# Nanobody substitutions against an Escherichia coli NAD(P)-dependent oxidoreductase

The nanobody covers a surface of this Escherichia coli NAD(P)-dependent oxidoreductase where two helices, a strand and neighboring loops present methionines among polar and charged residues. All structures here are models, and the binding outcomes are predicted from them rather than measured.

Target sequence: GYWGESHGCELQGKRIGLVGYGNIGKILAKRLSGFDVELLAFDKQPDYQVADKAGVQFVSIEDIFMQSHVIIVLLPFSSGLENFISHKYLSMMRNGALIINVARGKLLD

Starting nanobody: QVQLVESGGGLVQAGGSLRLSCAASGSIANVDAMGWYRQAPGKQRELVAAINSRGNILYADSVKGRFTLSRDNAKNTVYLQMNSLKPEDTAVYYCNVTNPRVYWGQGTQVTVSS

Predicted complex (target, then binder):
């Protein structure tokens, strides 16, 4: 059977935007850096030092929504996320872009 | 595969204008966002301007009011009209296309002398 390469190719060459660059975001960025992807992040308190090491570029939230193939939302649920990710930002998304909400979920390991 | 052909860079005096163009060819059926990033020596590459297939245009704050992005869908070409150029606009300007994958041009040098 055929294995591996076709699944990895779904991310290859893609731009991934992280909304939130806290502990979970940093872990995800490190793991994603093993793929051929471009990493963007938005955070209210950007950790430039860690981001530079991981190849993550801080950008505006508008840039993330306009430019990303995959948007991973890592903000806490109670931070008003529903208002933050509103009609404005959703209307900027490229067709076929994916939003993955991890903020309500478990830590990724 | 997508191929990007950039043109329009060069040397210009402060206050002057340049117009960059980037034509996309090849497997372009799913091209969505097109635009420009720039990278000055020792700095991260930064967004300058981009337009998506829905017509949304995003400009970096540092260029708003001076640069204008336009797109010719029939030619799959974007143009960046750069007016009131400043020495801090000096950088290599890269065309960027978002389609199933991200593609980058080879870059064109823009140098703004004082």
């Amino acid at each position: 059977g055929y294995w591996g390469e076709s699944h990895g190719c779904e991310l290859q060459g893609k731009r991934i935007g992280l909304v939130g660059y806290g502990n979970i975001g940093k872990i995800l960025a490190k793991r994603l850096s093993g793929f051929d992807v471009e990493l963007l992040a938005f955070d209210k308190q950007p950790d430039y030092q860690v981001a530079d090491k991981a190849g993550v570029q801080f950008v505006s939230i508008e840039d993330i929504f306009m430019q990303s193939h995959v948007i991973i939302v890592l903000l806490p649920f109670s931070s008003g996320l529903e208002n933050f990710i509103s009609h404005k930002y959703l209307s900027m998304m490229r067709n076929g872009a994916l939003i993955i909400n991890v903020a309500r979920g478990k830590l990724l390991d | 595969q997508v191929q990007l052909v950039e043109s329009g860079g060069g040397l210009v005096q402060a206050g002057g204008s340049l117009r960059l163009s980037c034509a996309a060819s090849g497997s372009i059926a799913n091209v969505d966002a097109m635009g420009w990033y720039r990278q000055a020596p020792g700095k991260q590459r930064e967004l300058v301007a981009a337009i998506n297939s829905r017509g949304n245009i995003l400009y970096a704050d540092s260029v708003k009011g001076r640069f204008t992005l336009s797109r010719d869908n029939a030619k799959n070409t974007v143009y960046l009209q750069m007016n009131s150029l400043k020495p801090e606009d000096t950088a290599v300007y890269y065309c960027n296309v978002t389609n199933p994958r991200v593609y980058w041009g080879q870059g064109t040098q823009v140098t703004v002398s004082s």

Numbering is sequential along each chain, with no antibody scheme. Initially, the binder's CDR1 pairs with target Arg94, CDR2 lies against Met66 and Met92, and CDR3 meets Gly13, Arg15 and His69. Each step alters the parent sequence, meaning the best design so far.

## Step 1: Asn96 to Tyr, Asn99 to Thr

The predicted outcome of these two CDR3 substitutions is a loss of binding. In the parent, Asn96 hydrogen-bonds to target Arg15, and Asn99 makes a backbone hydrogen bond with target His69. Tyrosine may be too large to preserve the first bond, but the variant cannot be placed reliably.

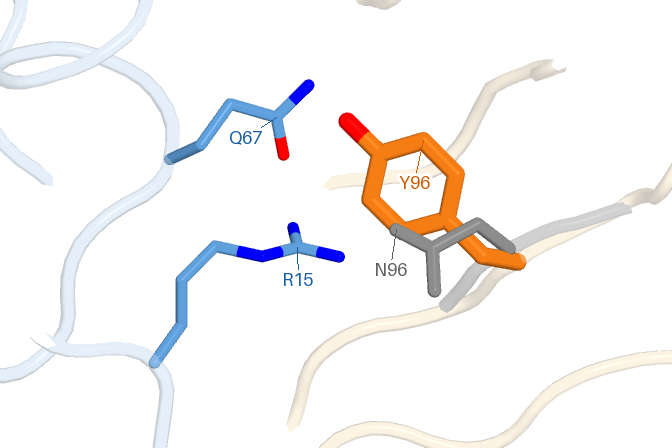
Asn96 to Tyr, overlaid on the parent's pose, with the old side chain gray, the new one orange and target Arg15 and Gln67 blue. Here and below, any dashes link polar atoms that lie close in one sampled model; a bond that most other predictions lack is treated as absent in the text.

## Step 2: Val102 to Ile

The Ile102 variant's modeled grip is looser than before. Val102 in CDR3 pairs backbone to backbone with target Gly13 and rests against Arg15 and Glu38. An extra carbon might crowd this arrangement, though the variant's position is too uncertain to tell.

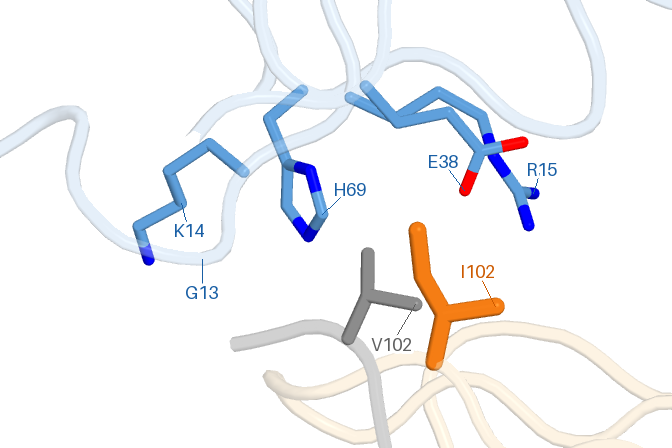
Val102 to Ile beside target Gly13, Arg15 and Glu38.

## Step 3: Asn99 to Thr

Alone, Asn99 to Thr seems to bind less strongly than the parent in the model, with no dependable pose. Threonine could in principle keep the backbone bond to target His69, so the contacts do not explain the loss.

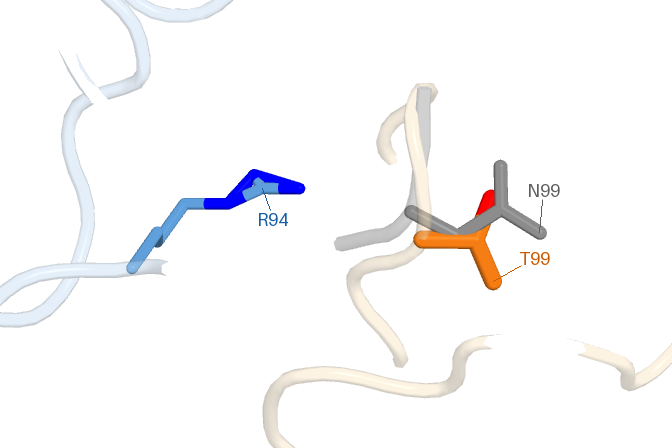
Asn99 to Thr near target Arg94.

## Step 4: Asn52 to Thr, Asn96 to Arg, Arg101 to Gln

The binder bearing these substitutions is predicted to stick worse than the parent, and its placement is unclear. Asn52 in CDR2 touches target Met66 and bonds to the Met92 backbone, while Arg101 in CDR3 rests on Gly13. Arg96 might repel target Arg15, but the three effects cannot be separated.

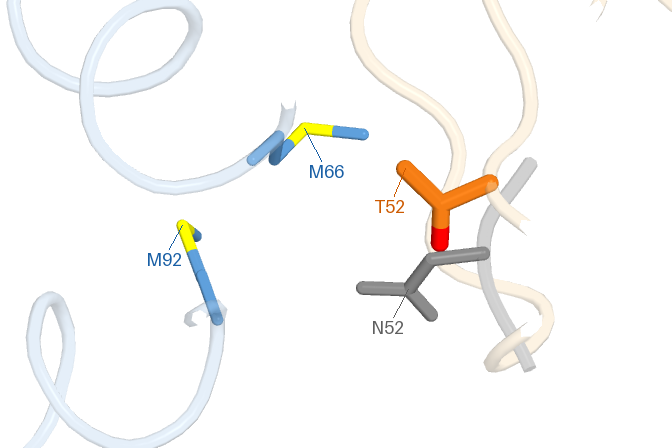
Asn52 to Thr beside target Met66 and Met92.

## Step 5: Asp32 to Ile, Asn56 to Arg, Thr98 to Ser

The computed outcome is a loss of binding, without a trustworthy pose. Isoleucine cannot keep the salt bridge from CDR1's Asp32 to target Arg94. Altering CDR2's Asn56, against target Met92, and shrinking CDR3's Thr98, against His69 and Arg94, may also contribute.

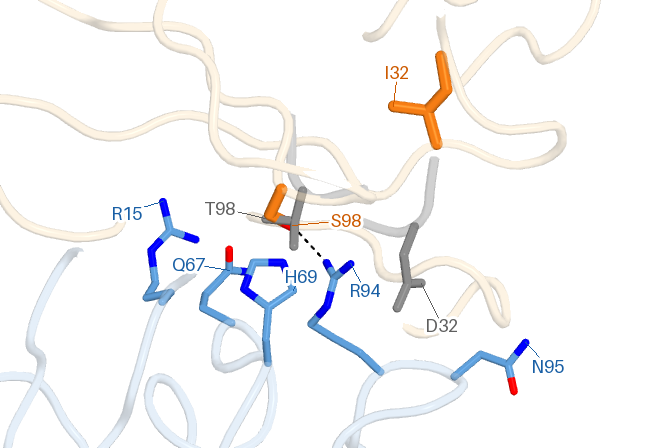
Thr98 to Ser and Asp32 to Ile near target His69 and Arg94.

## Step 6: Asp32 to Gln

The Gln32 variant's predicted grip is looser than before. Glutamine is polar but neutral, so this single substitution suggests that the negative charge facing target Arg94 matters. The new contacts remain uncertain.

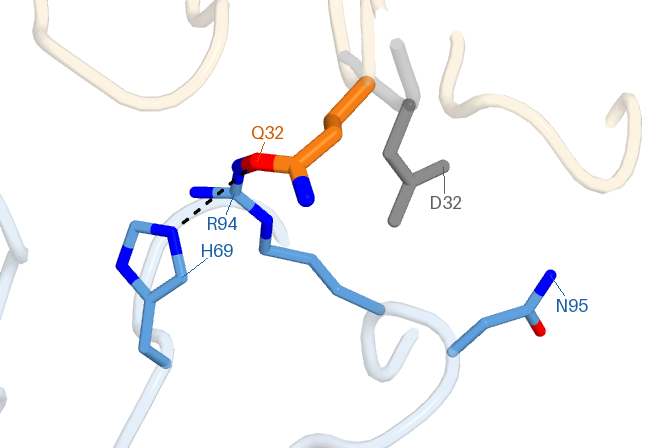
Asp32 to Gln near target Arg94 and Asn95.

## Step 7: Asn99 to Trp

In the model, Asn99 to Trp appears to bind more strongly than the parent. In place of a backbone bond to target His69, residue 99 now packs against Ser68, His69 and Arg94. The broad indole ring probably covers surface that asparagine and threonine cannot. Neighboring Thr98 also gains hydrogen bonds with target Arg15 and His69 and contact with Gln67. Trp99 enters the parent sequence.

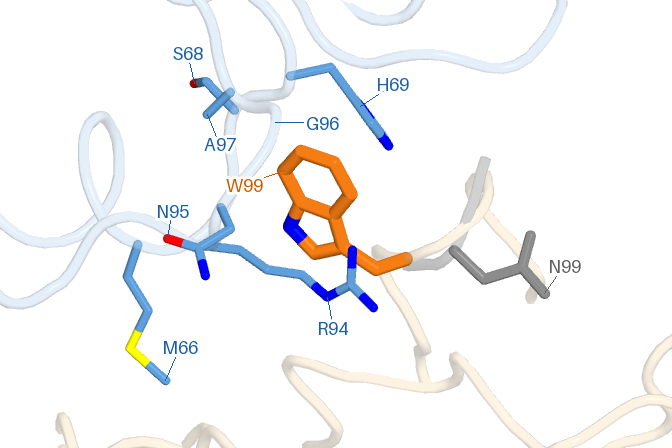
Asn99 to Trp among target Ser68, His69 and Arg94.

## Step 8: Ala33 to Trp, Thr98 to Ile

The binder bearing this pair is expected to stick far worse than the parent. Ala33 in CDR1 only grazes target Met66, whereas Thr98 hydrogen-bonds to Arg15 and Gln67. Losing its hydroxyl while adding bulk at two positions may disrupt this fit, although no credible pose emerges.

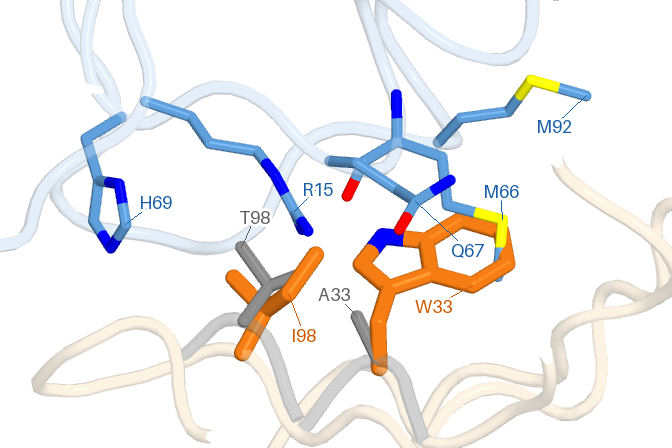
Thr98 to Ile and Ala33 to Trp, overlaid on the parent's pose, near target Arg15, Met66 and Gln67.

## Step 9: Leu58 to Val, Arg101 to His

The predicted outcome here is a loss of binding. Leu58 in CDR2 spans target Glu62, Asp63, Met66 and Met92, while the shorter valine reaches only Met66. His101 keeps target Gly13, adds Lys14 and bonds to the Gln12 backbone, so the lost packing at 58 is the likelier cause.

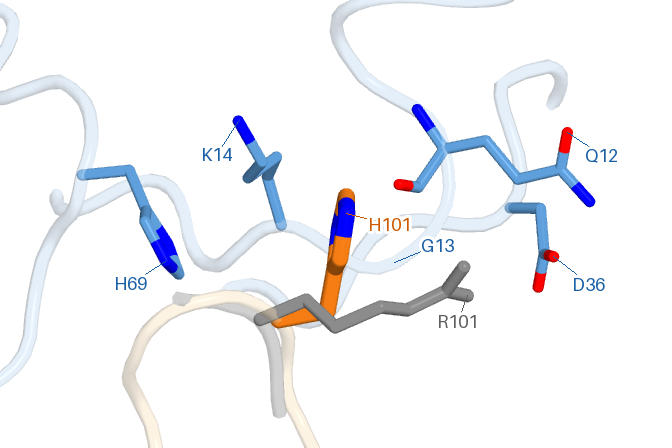
Arg101 to His beside target Gln12, Gly13 and Lys14.

## Step 10: Ala33 to Trp, Pro100 to Glu, Val102 to Ile

This variant's computed grip is tighter than before, and the binder shifts position. Trp33 packs against target Met66 and Met92, whose flexible side chains suit an aromatic ring, and bonds to the Met92 backbone. In CDR3, Pro100's backbone bond with target His69 gives way to Glu100's salt bridges with Lys14 and Arg94 and backbone bond with Arg15. Ile102 leaves target Gly13 and lies against Arg15 and Gln67.

Elsewhere, binder Asp32 gains a bond to target Asn95 and framework Tyr37 one to Asp63. Binder Asn52 loses Met66 and Met92, and Arg45 loses Gln57. The new pose may explain why Trp33 and Ile102 are now accommodated. All three substitutions are carried forward, with the credit shared.

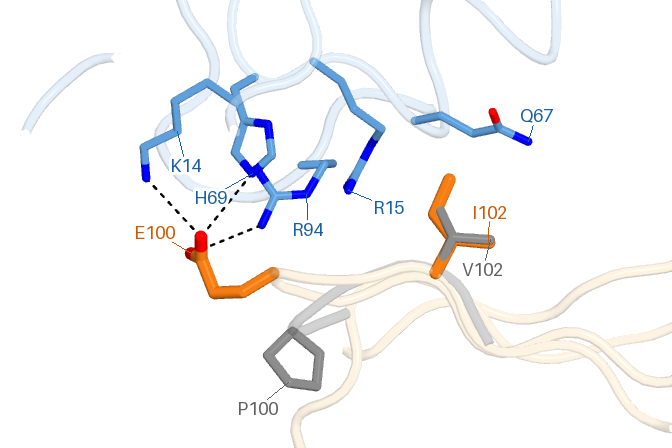
Val102 to Ile and Pro100 to Glu, with the old binder overlaid on the new pose, near target Lys14, Arg15, Gln67 and Arg94.

## Step 11: Leu58 to Ile

Leu58 to Ile is modeled to bind about as strongly as the parent. Isoleucine keeps target Met92 but loses Met66, and binder Tyr37 loses some contact with Asp63 and Gln67. Those contacts seem to matter little here. Leu58 stays.

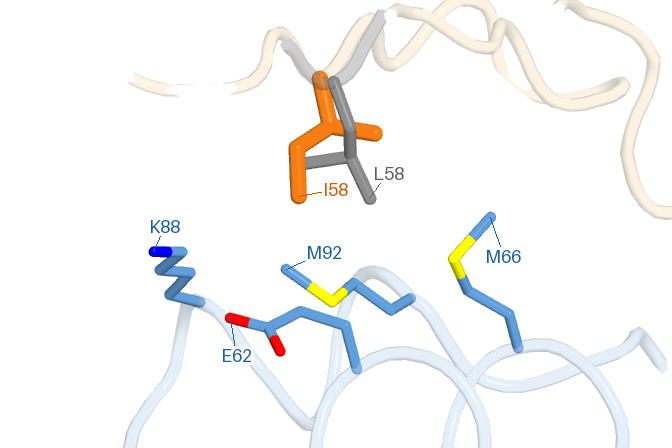
Leu58 to Ile near target Met66 and Met92.

## Step 12: Trp99 to Phe, Ile102 to Ala

The binder bearing both substitutions is predicted to stick far worse than the parent, with no reliable placement. Trp99 now makes backbone bonds with target Arg15 and Arg94, while Ile102 covers Arg15 and Gln67. Shrinking both may cost packing and loop shape.

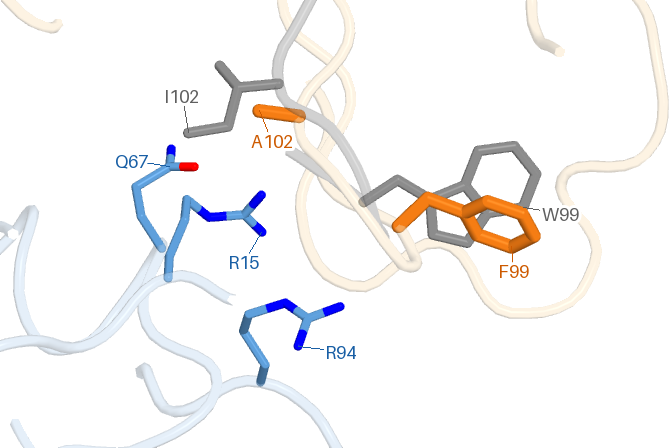
Trp99 to Phe and Ile102 to Ala near target Arg15, Gln67 and Arg94.

## Step 13: Arg54 to Val, Glu100 to Thr, Arg101 to Glu

The expected outcome is a large loss of binding, and the pose is unresolved. Valine cannot reproduce the hydrogen bonds from CDR2's Arg54 to target Asn95 and the Ser91 and Met93 backbones. Threonine cannot keep Glu100's two salt bridges. Either loss could matter more than replacing Arg101, which only brushes target Arg15.

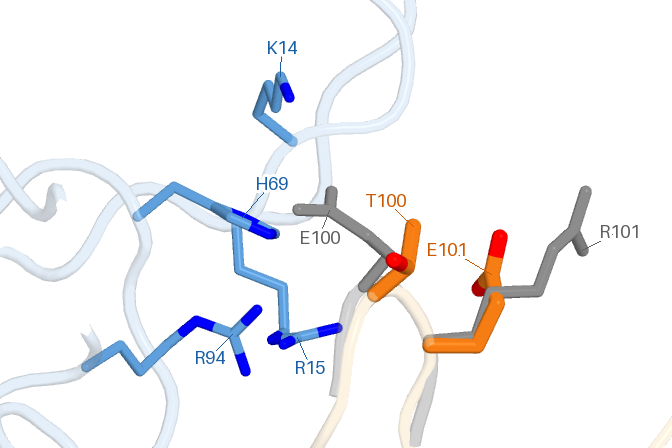
Glu100 to Thr and Arg101 to Glu near target Lys14, Arg15 and Arg94.

## Step 14: Asn52 to Leu

The Leu52 variant's modeled grip is much looser than before, and its position is uncertain. Asn52 by now makes only marginal contact with target Ser91, which does not explain the loss. It may instead support the shape of CDR2.

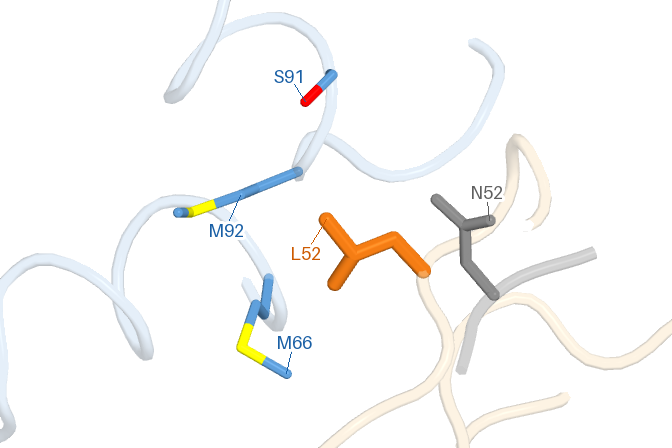
Asn52 to Leu, overlaid on the parent's pose, near target Met66, Ser91 and Met92.

## Step 15: Asn56 to Lys, Thr98 to Ile

This pair seems, by prediction, to bind more strongly than the parent. Asn56 bonds to the backbone of target Ser91, whereas Lys56 both hydrogen-bonds to that residue and packs against it. Ile98 extends threonine's contact with target Gln67 to Met66, though binder Tyr37 loses its bond to Gln67. Unlike in step 8, Thr98 has no hydrogen bonds to give up, which may be why a nonpolar residue now fits. Both substitutions are kept, with neither isolated.

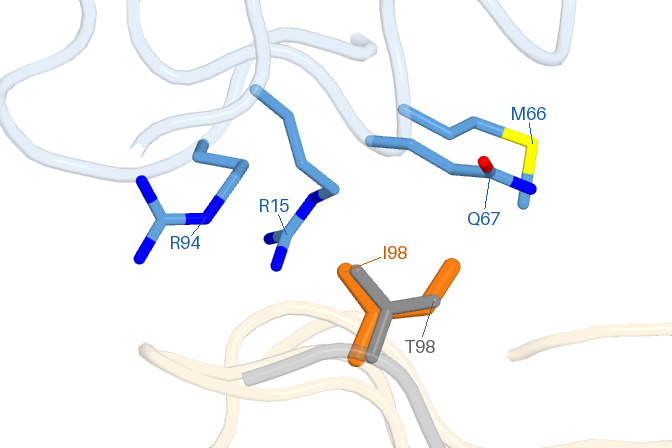
Thr98 to Ile near target Met66 and Gln67.

## Step 16: Trp33 to Ser, Lys56 to Asn, Glu100 to Pro

The binder bearing these substitutions sticks far worse than the parent in the model, and its pose shifts. Ser33 scarcely reaches target Met66, and Pro100 has no salt bridges, only faint contact with Arg15, His69 and Arg94. Binder Asp32 and Trp99 lose bonds to target Asn95 and Arg15, respectively, although Leu58 gains Glu62. Asn56 still engages target Ser91, pointing to positions 33 and 100 as the likelier causes.

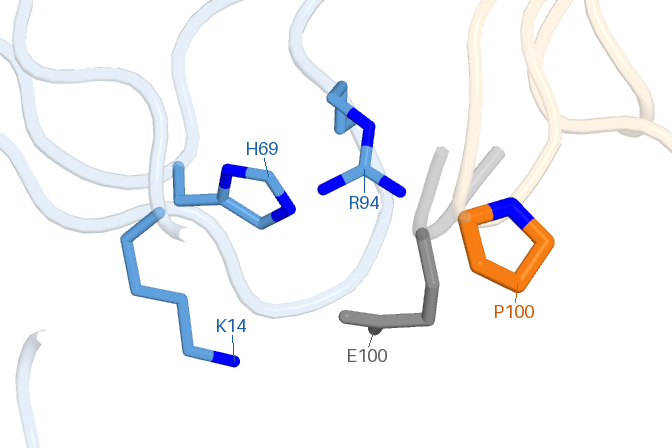
Glu100 to Pro near target Lys14, His69 and Arg94.

## What the predictions favor on this target

The best design comes from step 15 and carries Trp33, Lys56, Ile98, Trp99, Glu100 and Ile102. It is predicted to bind far better than the start, with moderate confidence in the interface.

Final nanobody: QVQLVESGGGLVQAGGSLRLSCAASGSIANVDWMGWYRQAPGKQRELVAAINSRGKILYADSVKGRFTLSRDNAKNTVYLQMNSLKPEDTAVYYCNVIWERIYWGQGTQVTVSS

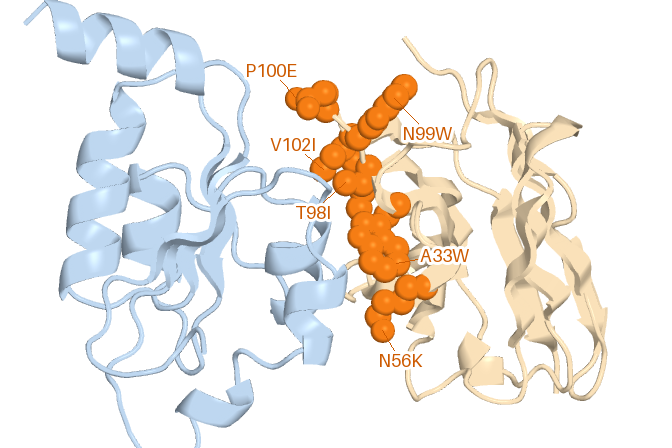
The final complex, with the target pale blue, the binder pale orange and side chains that differ from the start as orange spheres.

The predictions favor acidic binder residues facing the target's basic loops: Asp32 at Arg94, and Glu100 at Lys14 and Arg94. They also favor substantial hydrophobic side chains, with Trp33, Leu47, Leu58 and Ile98 over target Met66 and Met92, and Ile102 against Arg15 and Gln67. Position 99 does best as tryptophan. In CDR2, polar Ser53, Arg54 and Lys56 supply hydrogen bonds along target Ser91 to Asn95.

The modeled results argue against neutralizing Asp32 or Glu100, replacing Asn52 with leucine, putting threonine at 99, or shrinking the large hydrophobic residues, though much of this evidence comes from combined substitutions. Trp33, Ile98 and Ile102 each appear in both weaker and stronger predicted binders, so their value probably depends on the surrounding residues and the pose.